# Designing a nanobody against a Butyricimonas faecalis protein

How does a binder cover exposed leucines and isoleucines while also satisfying a serine, a glutamate and the polar backbone among them? That is the problem posed by this site, formed from strands and loops of an immunoglobulin domain-containing protein of Butyricimonas faecalis.

Target sequence: MLVIISLLFTGFTSKEEKRLDIPLMLTDMLQQNLPPKILSATPLSLEIVIKEGDRATFSITFEKAEAGAKVSVTREGGSLGENCIYSSNESSVNVTIINTRMEDAGRYVITLTNKYGSTSILFSVYVAPDFTISE

Starting nanobody: QVKLEESGGGLVQAGRSLRLSCAASEHFSSLNVMGWFRQAPGKERESVAVINLRYGLTSYADSVKGRFTISRDNAKKTLYLQMNSLKPEDTAVYYCAAGYRGENTFSSWGQGTQVTVSS

The two are predicted to dock like this:
Amino acid sequence: MLVIISLLFTGFTSKEEKRLDIPLMLTDMLQQNLPPKILSATPLSLEIVIKEGDRATFSITFEKAEAGAKVSVTREGGSLGENCIYSSNESSVNVTIINTRMEDAGRYVITLTNKYGSTSILFSVYVAPDFTISE
Amino acid sequence: QVKLEESGGGLVQAGRSLRLSCAASEHFSSLNVMGWFRQAPGKERESVAVINLRYGLTSYADSVKGRFTISRDNAKKTLYLQMNSLKPEDTAVYYCAAGYRGENTFSSWGQGTQVTVSS
């Protein structure tokens, strides 16, 4: 058993292995063993209070990584409306709800996923009636 | 409503540091956001630093980025503002403020503590 374990390590640590590479490889693995990291959010309250008919926006920034992160935007208890549009790049996600309606009120979740896990942040959208519209 | 009490203000020379404290009467779990605001004589009150209490995310005014750090101690129900490399332009009354979930505003305010930075 010990000989088999030694052969496996000798296999990757063969005479061609450079010891200087082992500390660097381990450092890279440790730095890359984390779920995505959110750096900022707008608004910082994570709460959007908006009048019916207006445009609602919210966004995050996150730490750029070479492998990137998969972005999804979902809504608790429902689907995103056709009036909800989002875009992303390697370090940010922006969500916009155009001509906000009463049914657009709710909880919106931005989820970032890499091979080490997922990180999520929840925004609450509150929609107030526009009494001038009903007049 | 949460009661907020600032302390740690005073007179300090430019280039030095000061730490402000804000004691809250409630545990932070009932709050959504907290922050530090300041008002210089003859000027409007401005945001200095804000923290989201659930996620720990922060935002700073451009004039204080890299010099000021907002932090908190949940067990002590205390918010802090570490102010490094102070400038005469930082002279103001500093206010601690808090907002509850669903309010979309800072509804609770302390009485303020004076910070004076001499050149």

All structures and changes in binding here are computed, not measured. Residues are numbered sequentially along each chain rather than by an antibody scheme. Every substitution is in the nanobody, and each trial starts from the best design so far, the incumbent.

## N32→A + I51→V + Y55→R

In CDR1, N32 hydrogen-bonds to the backbone of target S45. In CDR2, I51 grazes target L44, while Y55 lies against target L46 and I121 and hydrogen-bonds to the L122 backbone. What does replacing all three do?

It is expected to hurt badly. No reliable binding pose emerges. Losing those hydrogen bonds is a plausible cause, but no single substitution can be blamed.

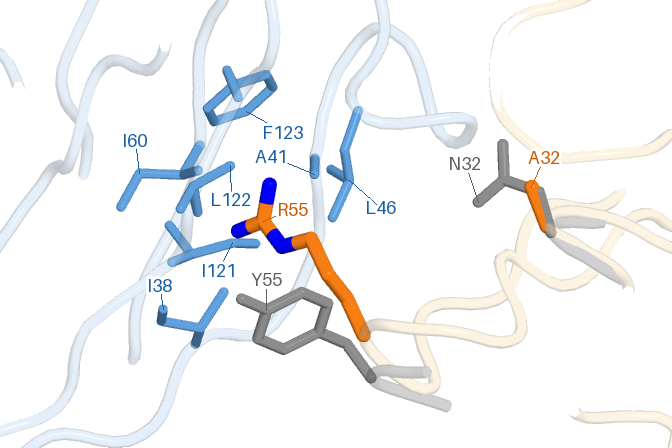
Y55→R and N32→A, laid onto the incumbent's pose near target L46, I121 and L122, with old side chains gray, new ones orange and target residues blue. Throughout, dashed lines are the polar contacts of just the one model drawn; only those that persist from model to model count as bonds in the text.

## V33→T

V33 in CDR1 rests against target S45. How does threonine fare?

The substitution is expected to help, and T33 enters the incumbent. It touches the same serine, so the contacts do not explain the gain.

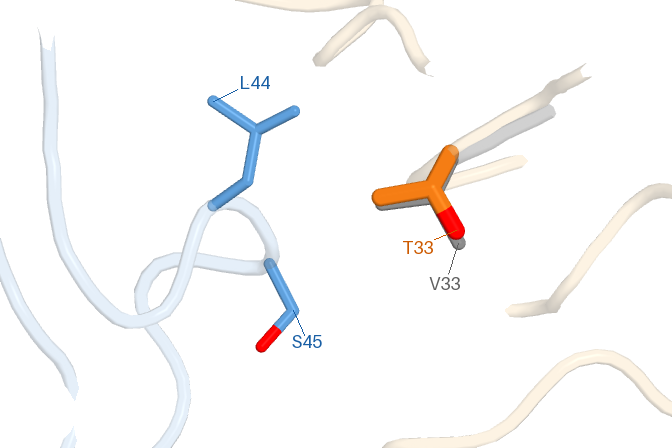
V33→T beside target L44 and S45.

## I51→F

I51 only brushes target L44. What happens with phenylalanine here?

This is expected to hurt greatly, and the nanobody cannot be placed with confidence. The side chain at this position usually points into the nanobody's own fold, so a ring may distort CDR2.

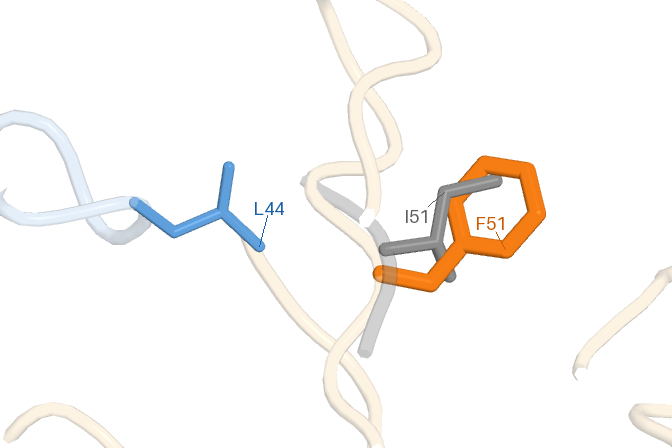
I51→F near target L44.

## T33→V + Y55→L

T33 contacts target S45, and Y55 engages target L46, I121 and L122. What follows from restoring valine and introducing leucine?

The pair is expected to hurt severely, leaving no dependable pose. The starting design has a defined interface with V33, so suspicion falls on L55, though this trial does not isolate it.

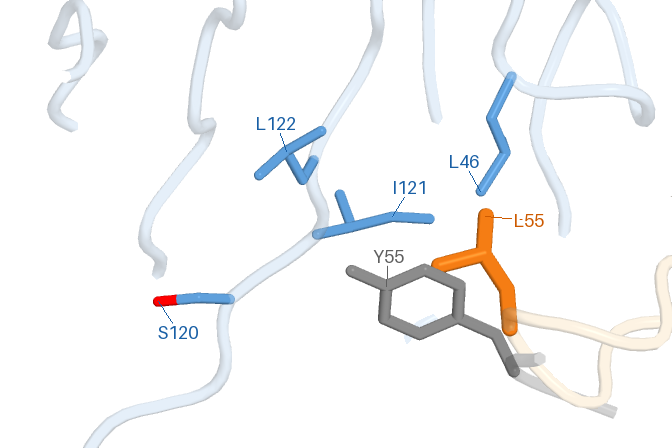
Y55→L, laid onto the incumbent's pose by target L46, I121 and L122.

## Y55→F

Y55 leans on target L46 and I121 and bonds to the L122 backbone. What if only its hydroxyl is removed?

That is expected to hurt. F55 touches target I38 and I121 but loses L46 and the hydrogen bond. Binder N52 gains a bond to the target S45 backbone and binder L57 reaches target A41, without making up the loss. The hydroxyl probably holds the ring in position.

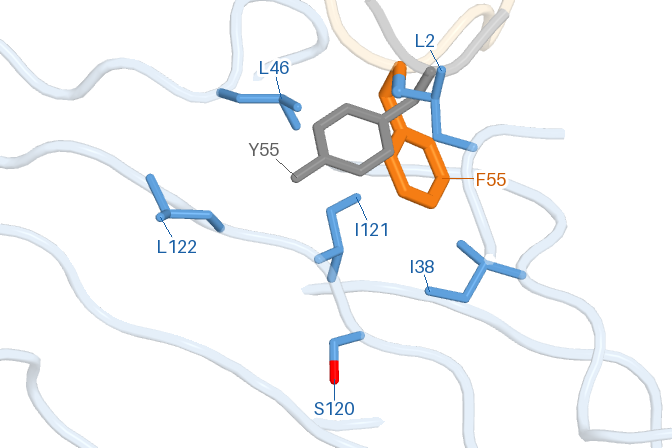
Y55→F among target I38, L46, I121 and L122.

## T58→P

T58 in CDR2 skims target L39 and L44. How does proline compare?

It is expected to make little difference, so T58 stays. P58 still skims target L39, while binder N104 loses target V49. Position 58 seems peripheral.

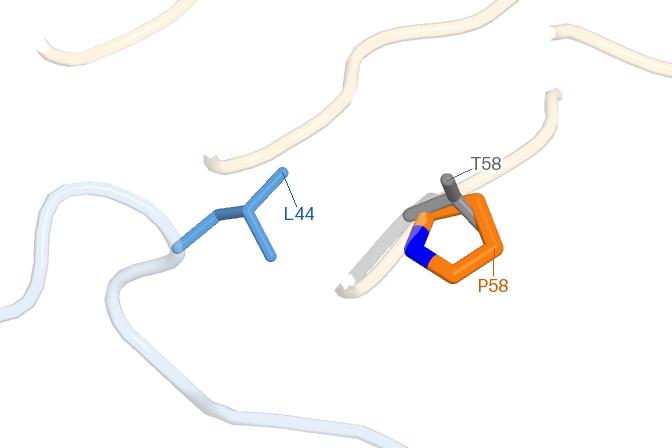
T58→P near target L44.

## R54→M + L57→P + R101→K

In CDR2, R54 grazes target L122 and L57 sits against target I38. In CDR3, R101 grazes target E47. What is the effect of changing them together?

The combination is expected to hurt badly, and no convincing pose results. Proline may bend CDR2 and forfeit the contact with target I38, but the substitutions cannot be separated.

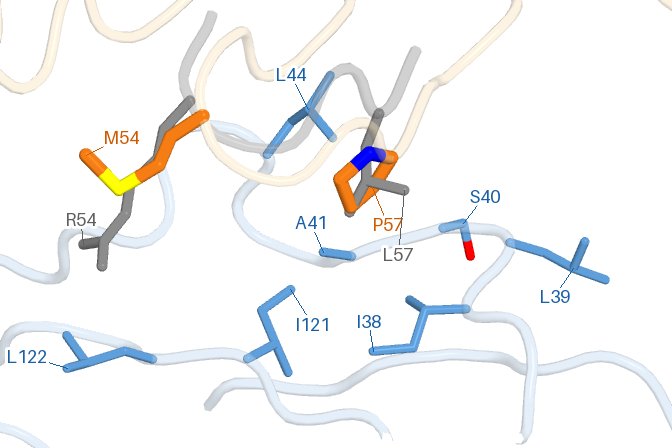
L57→P and R54→M near target I38, L44 and L122.

## R101→Y

R101 makes only marginal contact with target E47. What comes of trading its charge for an aromatic ring?

The trade is expected to help, and Y101 is carried forward. Its contact with target E47 is still marginal, leaving the gain unexplained.

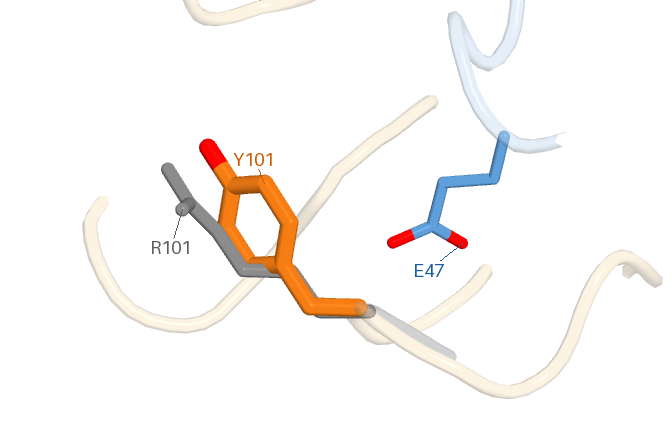
R101→Y beside target E47.

## N104→V

N104 in CDR3 lies against target V49. How does a hydrophobic replacement do?

Valine is expected to hurt. It keeps that contact, so the cause is unclear, but a nonpolar neighbour does not guarantee a gain from a nonpolar side chain.

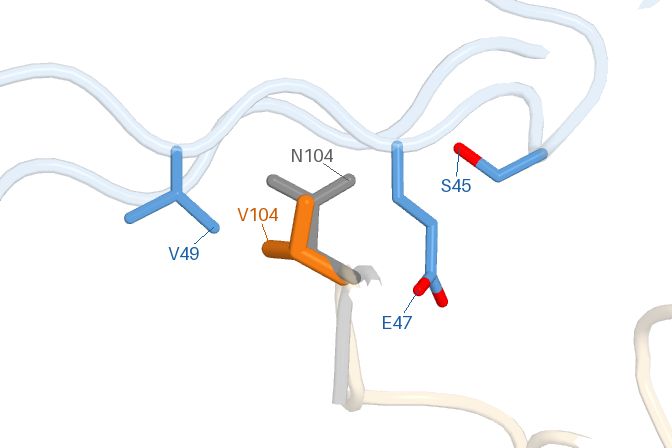
N104→V near target S45, E47 and V49.

## Y55→L

Y55 spans target L46, I121 and the L122 backbone. What does leucine do on its own?

It is expected to hurt greatly, with no trustworthy pose. Leucine is hydrophobic but lacks both the flat ring and the hydroxyl, which may be why it fares worse than phenylalanine.

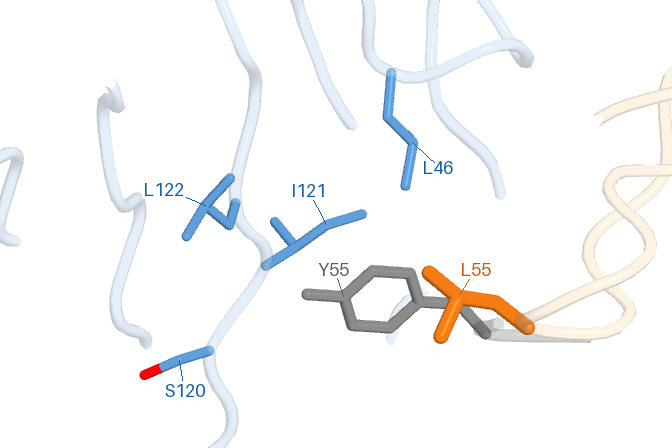
Y55→L beside target L46, I121 and L122.

## R54→Y

R54 just reaches target L122. What does tyrosine change?

Predicted binding is about the same, and the incumbent keeps R54. Y54 makes no lasting target contact, suggesting that the original touch contributes little.

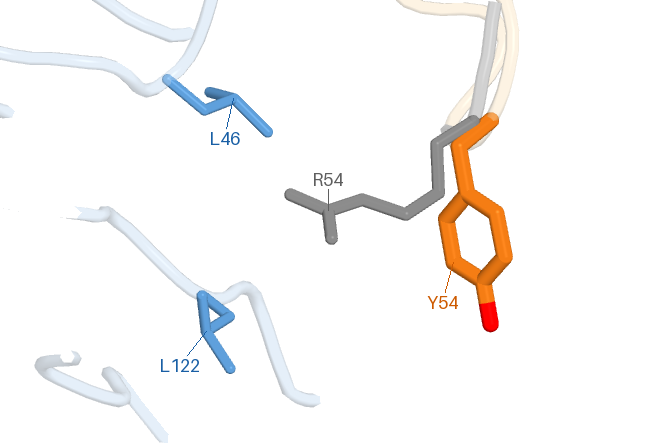
R54→Y near target L46 and L122.

## Y101→M + G102→A

Y101 brushes target E47, to which the backbone of binder G102 hydrogen-bonds. How do methionine and alanine fare?

Together they are expected to hurt. Both interactions persist, and A102 even adds contact with target Y126. The loop may miss glycine's flexibility or the aromatic ring; the contacts do not say.

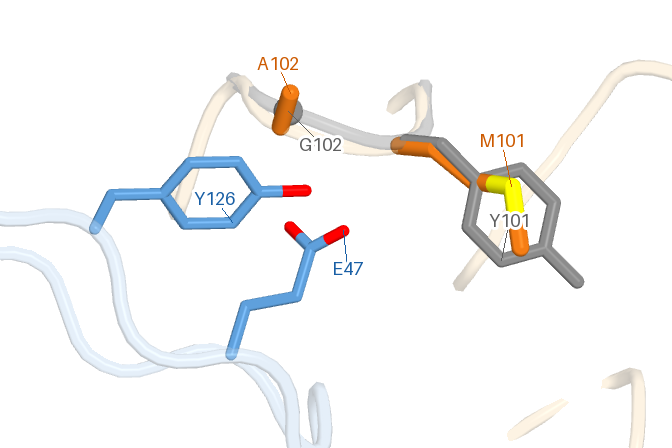
G102→A and Y101→M with target E47 and Y126.

## Y55→L + L57→I + Y101→R

Y55 meets target L46, I121 and L122, L57 meets target I38, and Y101 skims target E47. Where does this combination lead?

It is expected to hurt severely, and the pose becomes uncertain. Y55→L alone does as much, so little can be learned about I57.

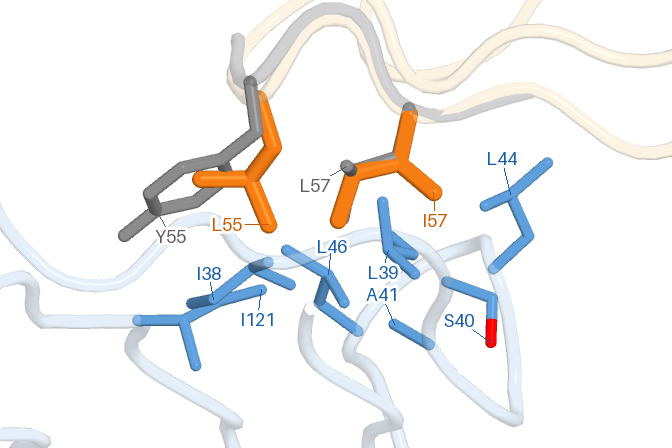
L57→I and Y55→L, laid onto the incumbent's pose near target I38, L46 and I121.

## T33→L + L53→I

T33 rests on target S45, while L53 in CDR2 has no persistent target contact. What happens when both change?

This pair is expected to help, and both join the incumbent. L33 touches target L44 as well as S45, I53 stays off the interface, and binder N52 loses target L46. Leucine's longer hydrophobic reach is a likely reason, though an indirect effect of I53 remains possible.

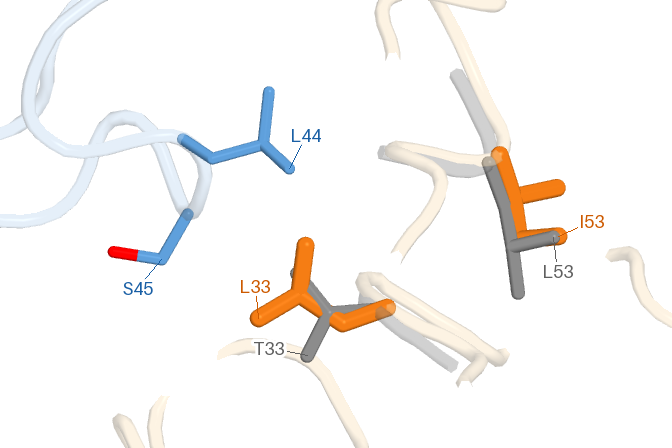
T33→L and L53→I with target L44 and S45.

## Y55→S

Y55 still covers target L46 and I121 and bonds to the L122 backbone. How does a hydroxyl without the ring perform?

Serine is expected to hurt badly, and no reliable pose is found. It is probably too short either to cover the hydrophobic patch or to reach that backbone.

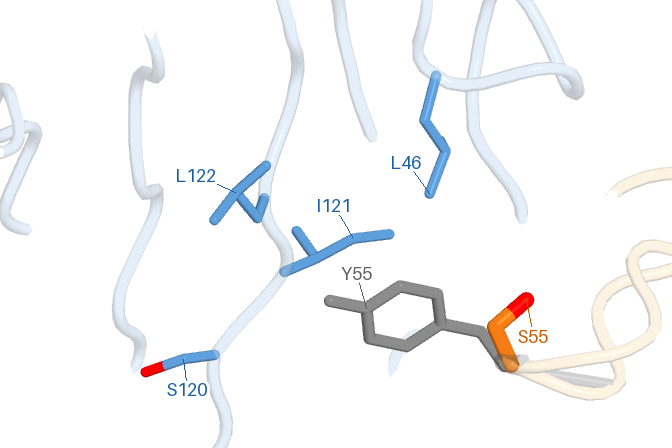
Y55→S, laid onto the incumbent's pose by target L46, I121 and L122.

## F28→L

F28 in CDR1 has no regular contact with the target. Does leucine alter anything?

No real change is expected, and F28 is retained. L28 also stays clear of the target, which fits the outcome.

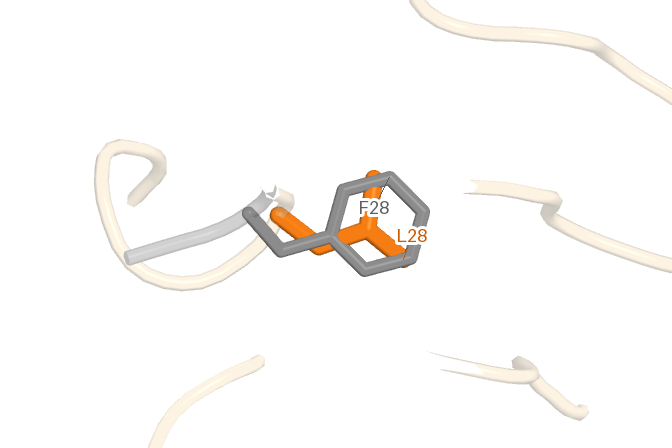
F28→L, with no target residue close enough to draw.

## G99→K + E103→Q + N104→P

In CDR3, G99 makes no consistent target contact, E103 grazes target E47, and N104 now hydrogen-bonds to target S45 besides touching V49. What does reworking this loop do?

It is expected to help, and all three substitutions are kept. K99 forms a salt bridge with target E47, Q103 still grazes that glutamate, and P104 leaves the interface. Adding a positive charge and removing a negative one may outweigh the lost contacts, though no substitution is tested alone.

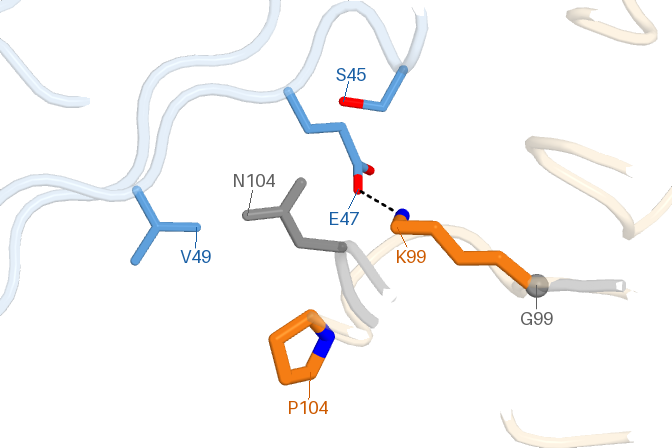
N104→P and G99→K near target S45, E47 and V49.

## Y55→S with the new CDR3

Y55 retains its contacts with target L46, I121 and L122. How does serine fare in this background?

It is expected to hurt, though less drastically than before. The nanobody keeps a pose, but S55 makes no stable target contact. The revised CDR3 may provide enough anchoring to soften the loss.

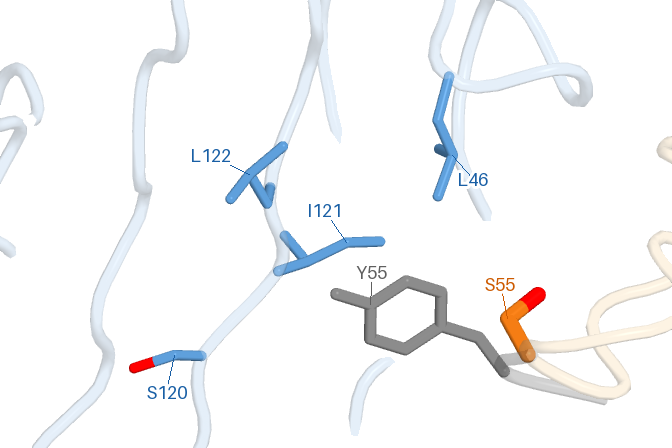
Y55→S beside target L46, I121 and L122.

## What this target wants

The best design carries V33→L + L53→I + G99→K + R101→Y + E103→Q + N104→P. It is predicted to bind far better than the start, with a confidently modelled interface.

Final sequence: QVKLEESGGGLVQAGRSLRLSCAASEHFSSLNLMGWFRQAPGKERESVAVINIRYGLTSYADSVKGRFTISRDNAKKTLYLQMNSLKPEDTAVYYCAAKYYGQPTFSSWGQGTQVTVSS

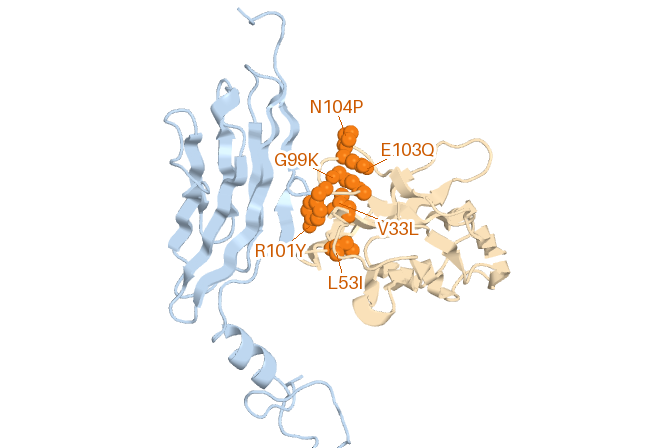
The final complex, with the target pale blue, the binder pale orange and side chains that differ from the start as orange spheres.

The predictions favor tyrosine at binder position 55, where it covers target L46 and I121 and bonds to the L122 backbone. They also favor aliphatic side chains over the other hydrophobic residues: L33 and V50 on target L44, and L57 on target I38. Binder N32 and N52 supply hydrogen bonds to the backbone of target S45 and L44, although N52, like V50, is never varied.

Around target E47, the favored CDR3 combines a salt bridge from K99, a backbone hydrogen bond from G102 and a neutral Q103. Y101 is preferred to arginine for reasons the contacts leave open.

The predictions argue against replacing Y55, putting a bulky ring at position 51 or using valine at 104. Proline at 57 and alanine at 102 are suspect, but appear only alongside other substitutions.